The target was the TnpV protein of Christensenella, possibly a single domain of it: MIELNYLEEADGTMKPLLEVKETILPLTKYGLMRKKFLKEQMSAVYLSLQVTDSLYEHCREVETRAQDMKERVKKDLRALSKPPETEDFMEMVAYQNGIDHQAEEMVLKEIVYSKEIPTITMKKE

The starting binder was a 115-residue nanobody (VHH): EVQLVESGGGLVQAGESLRLSCAASGSTSRIVYTGWYRQPPGKQREGVAAIFSNGKLYYAESVKGRFAISKANAKNTVYLQMNSLRPEDTAVYYCKVATTDGDYWGQGTQVTVSS

Predicted structure:
Amino acid sequence: MIELNYLEEADGTMKPLLEVKETILPLTKYGLMRKKFLKEQMSAVYLSLQVTDSLYEHCREVETRAQDMKERVKKDLRALSKPPETEDFMEMVAYQNGIDHQAEEMVLKEIVYSKEIPTITMKKE
Amino acid sequence: EVQLVESGGGLVQAGESLRLSCAASGSTSRIVYTGWYRQPPGKQREGVAAIFSNGKLYYAESVKGRFAISKANAKNTVYLQMNSLRPEDTAVYYCKVATTDGDYWGQGTQVTVSS
């Protein structure tokens, strides 16, 4: 749905603002994984989101929440398991990859592959 | 909104044990992990231990071997068993619950270990 709003120009004339909700930012990793998960494992929910035109918005919300949670988990894991004091680049990369892998495992389990649907505003007659 | 109730703090002698508990209630956002933090007198808050929803446990080096974190799923409660307590464990202990929608902190419970 495209909603029109208006702006007043300096000379007093009104110009329509076109609010376009189809700014196409492609879904990223977790959003795409959520979409695939719903389609393959929760097909009734997938269909419901499609027919209510909510699928993209849902997957975008999920990927944003998953990325936010991932960063929170990584920060806390670093606070409990401090990085090695090393000049070895590969040892530091292994540490950071380990933290990233642990955090990803949690966001996949709790957010991306969750069978719970976050509360969203549903459009109803 | 998650509400946290911490309990189990108090005054004990060095070498003794205490068990802290953190009961979560309210909104049922999915919990990703529950952790314990502490703030010693005049120092910054530091991490103590955490239990993740996949069962993985994490401990600060200073408490490994003495403290144990566990979860009672039926009560939505996390415990911190603190054994072999030392005067340097004296602090206000805080429960933190990290959910998919945000982080929540308890009010804190005082633990005092006398020599």

Residues are numbered sequentially along each chain, not by an antibody scheme. The site was a largely helical surface where the target's nonpolar Met69, Val73, Leu77, Leu80 and Met106 lay among charged residues, including Arg72, Asp76, Lys109 and Glu110. All three binder CDRs reached it, as did framework Tyr37. Every structure and binding outcome described here was computed, and none was measured.

Each variant was built on, and compared with, the best design so far, called the parent. Edited residues always belong to the binder, and the residues they contact belong to the target.

## Variant 1: positions 32, 52 and 103

Val32Pro, Phe52Tyr and Asp103Trp altered one residue in each CDR. Val32 had packed against the target's Met69, Met106 and Glu110, Phe52 had rested on Val73, Leu77 and Met106, and Asp103 had formed a salt bridge with Arg72. Predicted affinity fell steeply, and the binder could not be placed reliably. Proline may have distorted CDR1, or the added hydroxyl or indole may have fitted poorly, but the causes could not be separated.

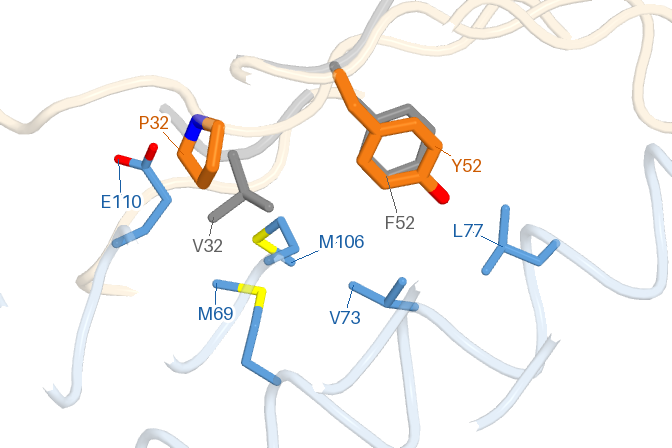
Phe52Tyr and Val32Pro near the target's Met69, Val73, Leu77, Met106 and Glu110, with old side chains gray, new ones orange and target residues blue. These views use one predicted model apiece and draw its polar contacts as dashes; the discussion ignores those that don't recur across predictions.

## Variant 2: positions 32, 53 and 103

Val32Met and Asp103Glu were combined with Ser53Trp, which replaced a CDR2 serine hydrogen-bonded to the target's Lys109 and Glu110. Predicted binding was reduced. Met32 kept valine's partners, while Trp53 packed against Met106, Lys109 and Glu110 without serine's hydrogen bonds, and Glu103 lost the bridge to Arg72. Trading polar contacts for bulk was one plausible cost.

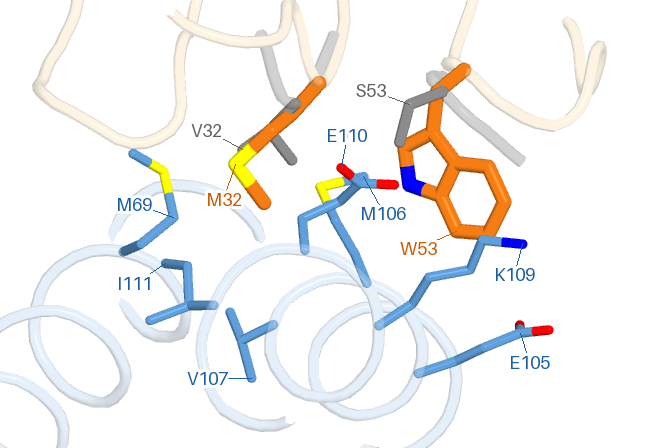
Val32Met and Ser53Trp beside the target's Met69, Met106, Lys109 and Glu110.

## Variant 3: position 103

Asp103Glu alone lengthened the CDR3 acid that had paired with the target's Arg72. Predicted binding was essentially unchanged. The glutamate gave up the salt bridge and approached the like-charged Asp76, and binder Thr99 lost its backbone hydrogen bond to Arg72. This bridge therefore seemed dispensable, which pointed to positions 32 or 53 as the source of the previous loss.

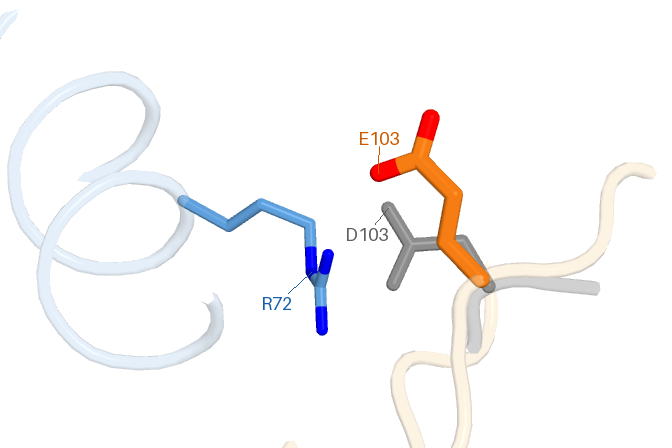
Asp103Glu with the target's Arg72.

## Variant 4: positions 58 and 103

Tyr58Ser removed a CDR2 ring that had lain on the target's Leu77 and Leu80 and hydrogen-bonded to Gln102, while Asp103Tyr replaced the partner of Arg72. The result was a large predicted loss, with no dependable binding geometry to inspect. Both variants with an aromatic residue at 103 had now fared badly, although neither had isolated it.

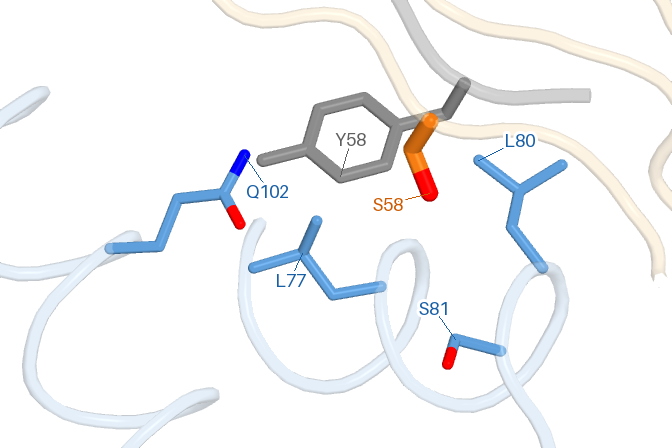
Tyr58Ser near the target's Leu77, Leu80 and Gln102.

## Variant 5: positions 58 and 102

Tyr58Phe removed the hydroxyl from that same ring, and Gly102Ala added a methyl group to a CDR3 residue that had only grazed the target's Arg72. Predicted affinity rose, and this variant became the parent. Phe58 packed against the target's Leu77 and Gln102, while binder Ala102 and Thr100 both gained backbone hydrogen bonds to Arg72. Alanine may have restrained the loop in a suitable conformation, though either edit could have produced the gain.

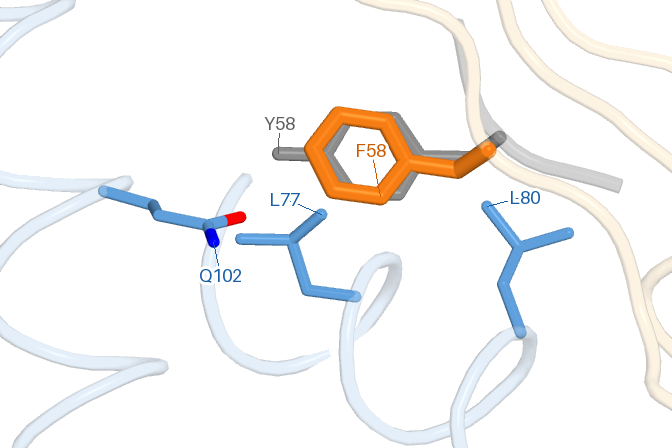
Tyr58Phe against the target's Leu77, Leu80 and Gln102.

## Variant 6: positions 32, 33 and 102

Val32Thr and Tyr33Ala changed CDR1, and Ala102Gly restored the original glycine. Beside Val32, binder Tyr33 had covered the target's Met69, Val73 and Asp76, hydrogen-bonding to the last. The edits were predicted to destabilize the complex severely. Thr32 no longer reached Met106, Ala33 made no lasting contact, and Gly102 lacked the backbone bond to Arg72. Thinner packing and a looser CDR3 may both have contributed.

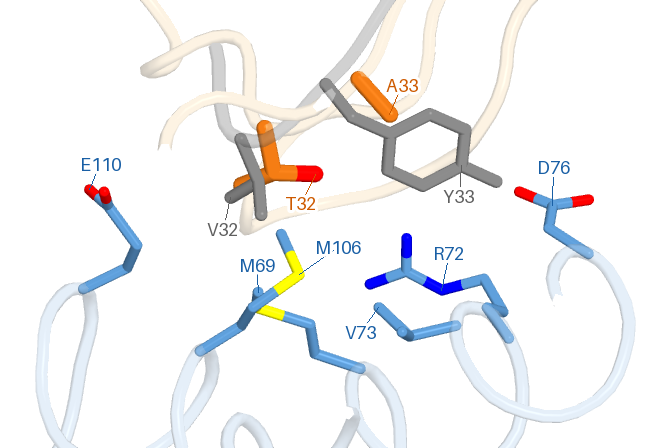
Val32Thr and Tyr33Ala facing the target's Met69, Val73, Asp76 and Met106.

## Variant 7: positions 50, 53 and 98

Ala50Ile and Ala98Met enlarged residues that had scarcely reached the target, the first near Leu80 and the second near Met69 and Arg72. Ser53Thr altered a hydrogen-bonding partner of Glu110. The combination was expected to reduce affinity. Ile50 now packed on Asp76 and Leu80, and Met98 on Arg72 and Val73, but Thr53 lost the hydrogen bond. The added packing apparently did not compensate, perhaps because it put nonpolar groups against charged ones.

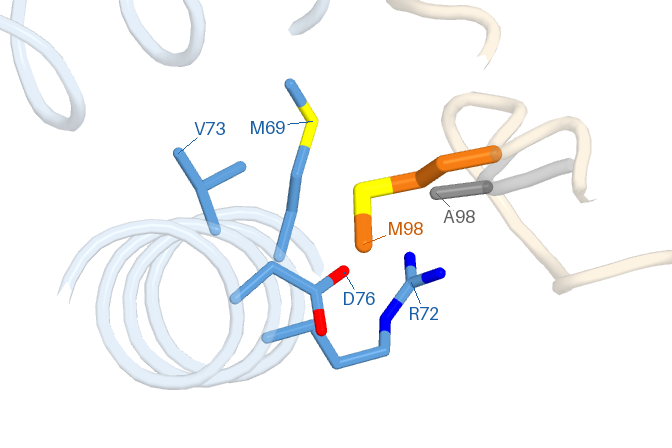
Ala98Met among the target's Met69, Arg72, Val73 and Asp76.

## Variant 8: positions 58 and 103

Phe58Ile replaced the ring contacting the target's Leu77 and Gln102, and Asp103Gly removed a side chain that bridged to Arg72 but lay close to Asp76. Predicted binding was greatly reduced. Ile58 packed only on Leu80, and Gly103 had no stable partner. A branched residue may have suited position 58 poorly, or glycine may have made CDR3 too flexible.

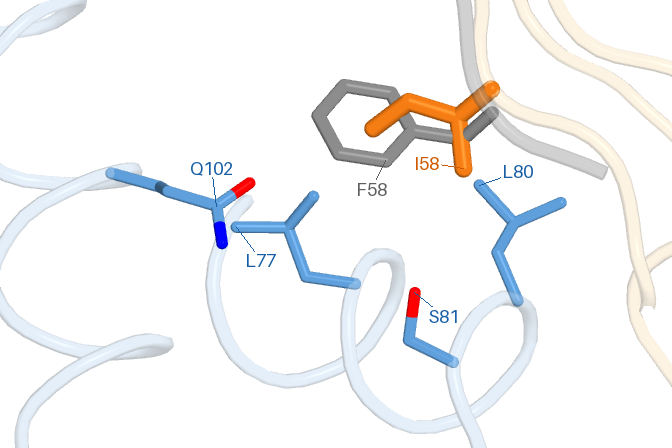
Phe58Ile near the target's Leu77, Leu80 and Gln102.

## Variant 9: position 58

Phe58Asn alone put a small amide in place of the ring lying on the target's Leu77 and Gln102. It gave a predicted gain and was carried forward. Asn58 hydrogen-bonded to Gln102, and nearby binder Asn54 gained packing on Lys109. An aromatic ring was thus unnecessary here, and a compact side chain able to pair with the glutamine seemed to fit better.

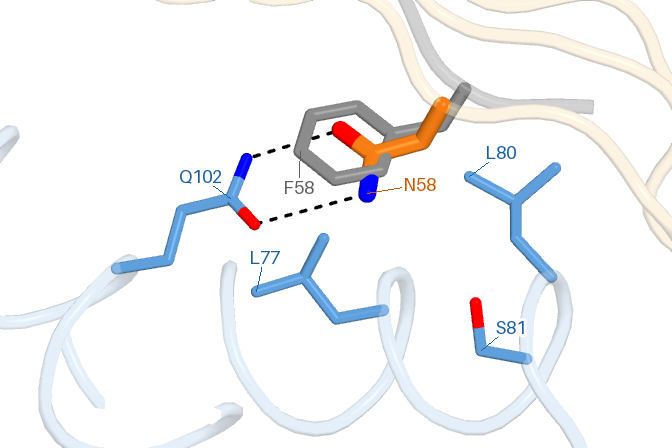
Phe58Asn with the target's Leu77, Leu80 and Gln102.

## Variant 10: positions 53, 58 and 59

Ser53Lys, Asn58Asp and Tyr59Arg introduced charges into CDR2. Ser53 and Asn58 had hydrogen-bonded to the target's Glu110 and Gln102, respectively, while Tyr59 had only brushed Leu80. Predicted affinity stayed about level, and the parent was retained. Lys53 formed a salt bridge with Glu110, but Asp58 and Arg59 made little contact, and binder Lys56 took over the bond to Gln102. Gains and losses may have cancelled.

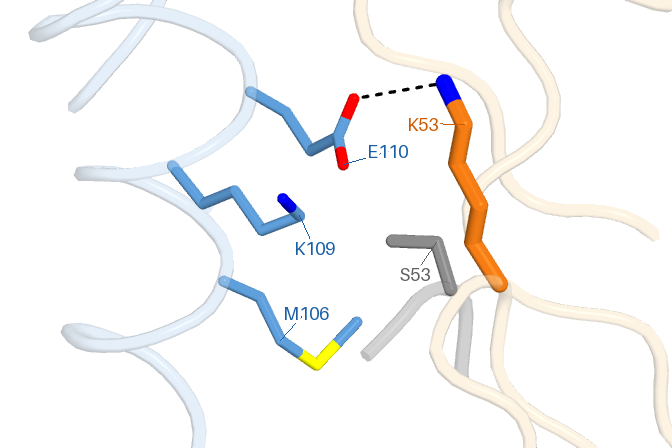
Ser53Lys beside the target's Met106, Lys109 and Glu110.

## Variant 11: positions 33, 96 and 99

Tyr33Phe and Lys96Ala removed, respectively, a hydrogen bond and a salt bridge to the target's Asp76. Thr99Ser trimmed a residue whose backbone bonded to Arg72. Predicted affinity dropped sharply, and no trustworthy arrangement of the complex emerged. Depriving Asp76 of polar partners was a reasonable explanation, although the edit at 99 could not be excluded.

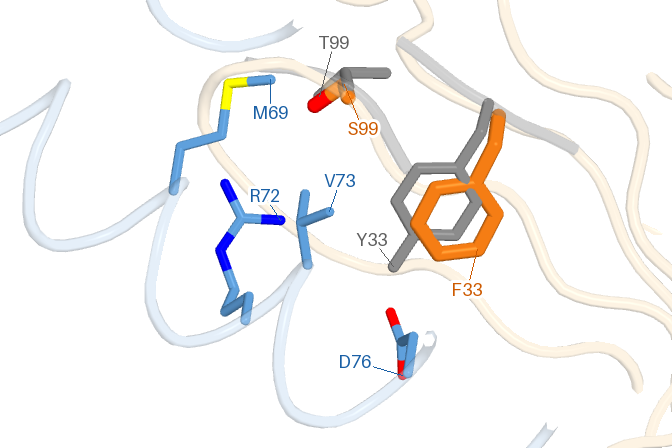
Tyr33Phe and Thr99Ser near the target's Met69, Arg72, Val73 and Asp76.

## Variant 12: position 32

Val32Lys placed a long, positive side chain where valine had packed on the target's Met69, Met106 and Glu110. There was no clear predicted gain or loss. Lys32 kept its packing on Met69 and bridged to Glu110, but left Met106, and binder Arg30 lost its bridge to Glu116. The new ion pair probably just offset what was given up.

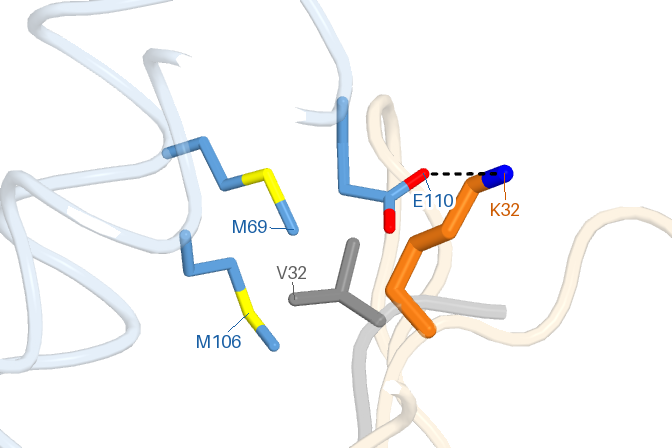
Val32Lys with the target's Met69, Met106 and Glu110.

## Variant 13: positions 33 and 53

Tyr33Phe and Ser53Lys were next paired, removing the hydroxyls that had bonded to the target's Asp76 and Glu110. Predicted binding was little changed. Phe33 still packed on Asp76, and Lys53 again bridged to Glu110. Unless the lysine masked a cost, the tyrosine hydroxyl was expendable, which shifted suspicion for variant 11 toward Lys96Ala or Thr99Ser.

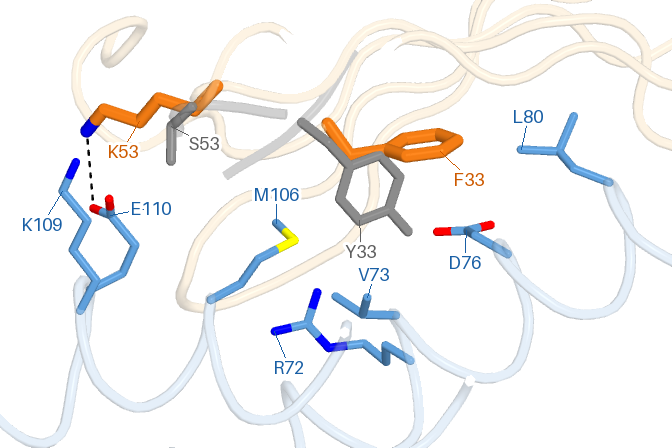
Tyr33Phe and Ser53Lys with the target's Val73, Asp76, Lys109 and Glu110.

## Variant 14: positions 33, 98 and 103

Tyr33Met, Ala98Glu and Asp103Ser were made together. Tyr33 had contacted the target's Val73 and Asp76, Ala98 had hardly reached Met69 and Arg72, and Asp103 had bridged to Arg72 while lying near Asp76. The edits were predicted to stabilize the complex, and the variant became the parent. Met33 packed on Asp76, and Glu98 took over the salt bridge as Ser103 largely withdrew. Position 98 may have presented the acid to Arg72 more effectively, although it too lay near Asp76 and no edit was tested alone.

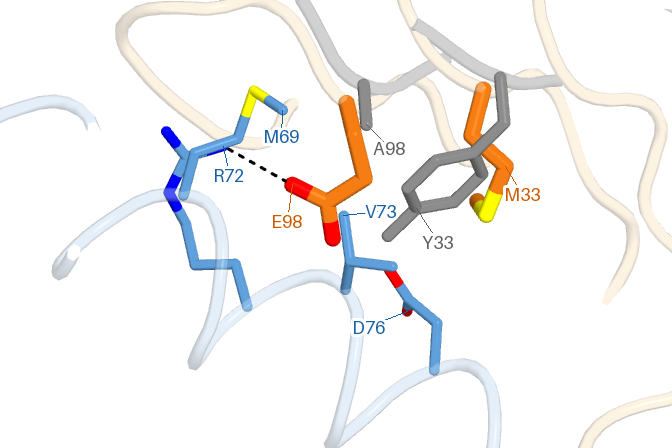
Tyr33Met and Ala98Glu facing the target's Met69, Arg72, Val73 and Asp76.

## Variant 15: position 54

Asn54Trp enlarged a CDR2 residue that had packed on the target's Met106. This brought a predicted loss. Trp54 lay against Lys109 instead, binder Phe52 lost contact with Val73, and binder Lys56 and Asn58 lost their contacts with Gln102. The indole probably shifted the whole loop, disturbing its neighbours.

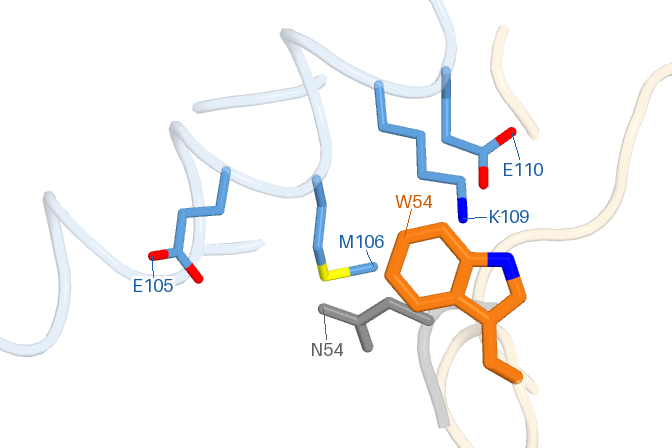
Asn54Trp near the target's Glu105, Met106, Lys109 and Glu110.

## Variant 16: positions 33, 98 and 103

Met33Ile changed a residue resting on the target's Asp76, Glu98Asn neutralized the partner of Arg72, and Ser103Glu returned an acid to a position that barely met Arg72. Predicted affinity fell. Ile33 packed on Val73, Asp76 and Met106, and Asn98 hydrogen-bonded to Arg72 and Asp76, but Glu103 did not restore the salt bridge. That loss may have mattered here, as may the loss of packing by binder Phe52, Asn54 and Lys56.

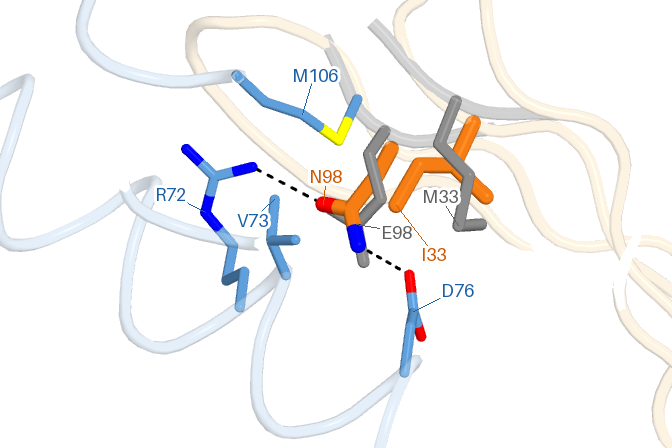
Glu98Asn and Met33Ile with the target's Arg72, Val73, Asp76 and Met106.

## The resulting design

The best design was variant 14: EVQLVESGGGLVQAGESLRLSCAASGSTSRIVMTGWYRQPPGKQREGVAAIFSNGKLNYAESVKGRFAISKANAKNTVYLQMNSLRPEDTAVYYCKVETTDASYWGQGTQVTVSS

It differed from the start by Tyr33Met, Tyr58Asn, Ala98Glu, Gly102Ala and Asp103Ser. Together these gave a large predicted gain and a confidently modelled interface.

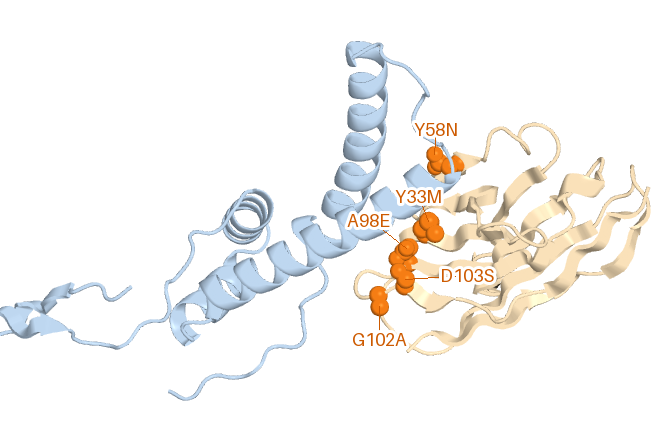
The whole final complex, with the target pale blue, the binder pale orange and side chains that differ from the start as orange spheres.

## What the target wants from a binder

The predictions favored nonpolar cover for the target's Met69, Val73, Leu77 and Met106, supplied by binder Val32 and Phe52, with a sizeable side chain such as methionine at 33. Around this, the target's Asp76 was met by binder Lys96 and Tyr37. Its Arg72 was held by an acid at 98 and by the CDR3 backbone at Thr99, Thr100 and Ala102, with a small serine at 103, while its Arg65 paired with binder Asp101. Binder Arg30 complemented the target's Glu110 and Glu116. In CDR2, compact polar residues were favored: Ser53 for the target's Glu110, Asn54 beside Met106 and Asn58 for Gln102.

Extra lysines at 32 or 53 offered no predicted advantage, and tryptophan at 54 was disfavored. Combined edits also argued, less directly, against proline at 32, alanine at 33 or 96, tryptophan at 53, serine or isoleucine at 58, and glycine or aromatic residues at 103. Overall, the predictions favored well-placed polar partners around the existing nonpolar patch over added bulk.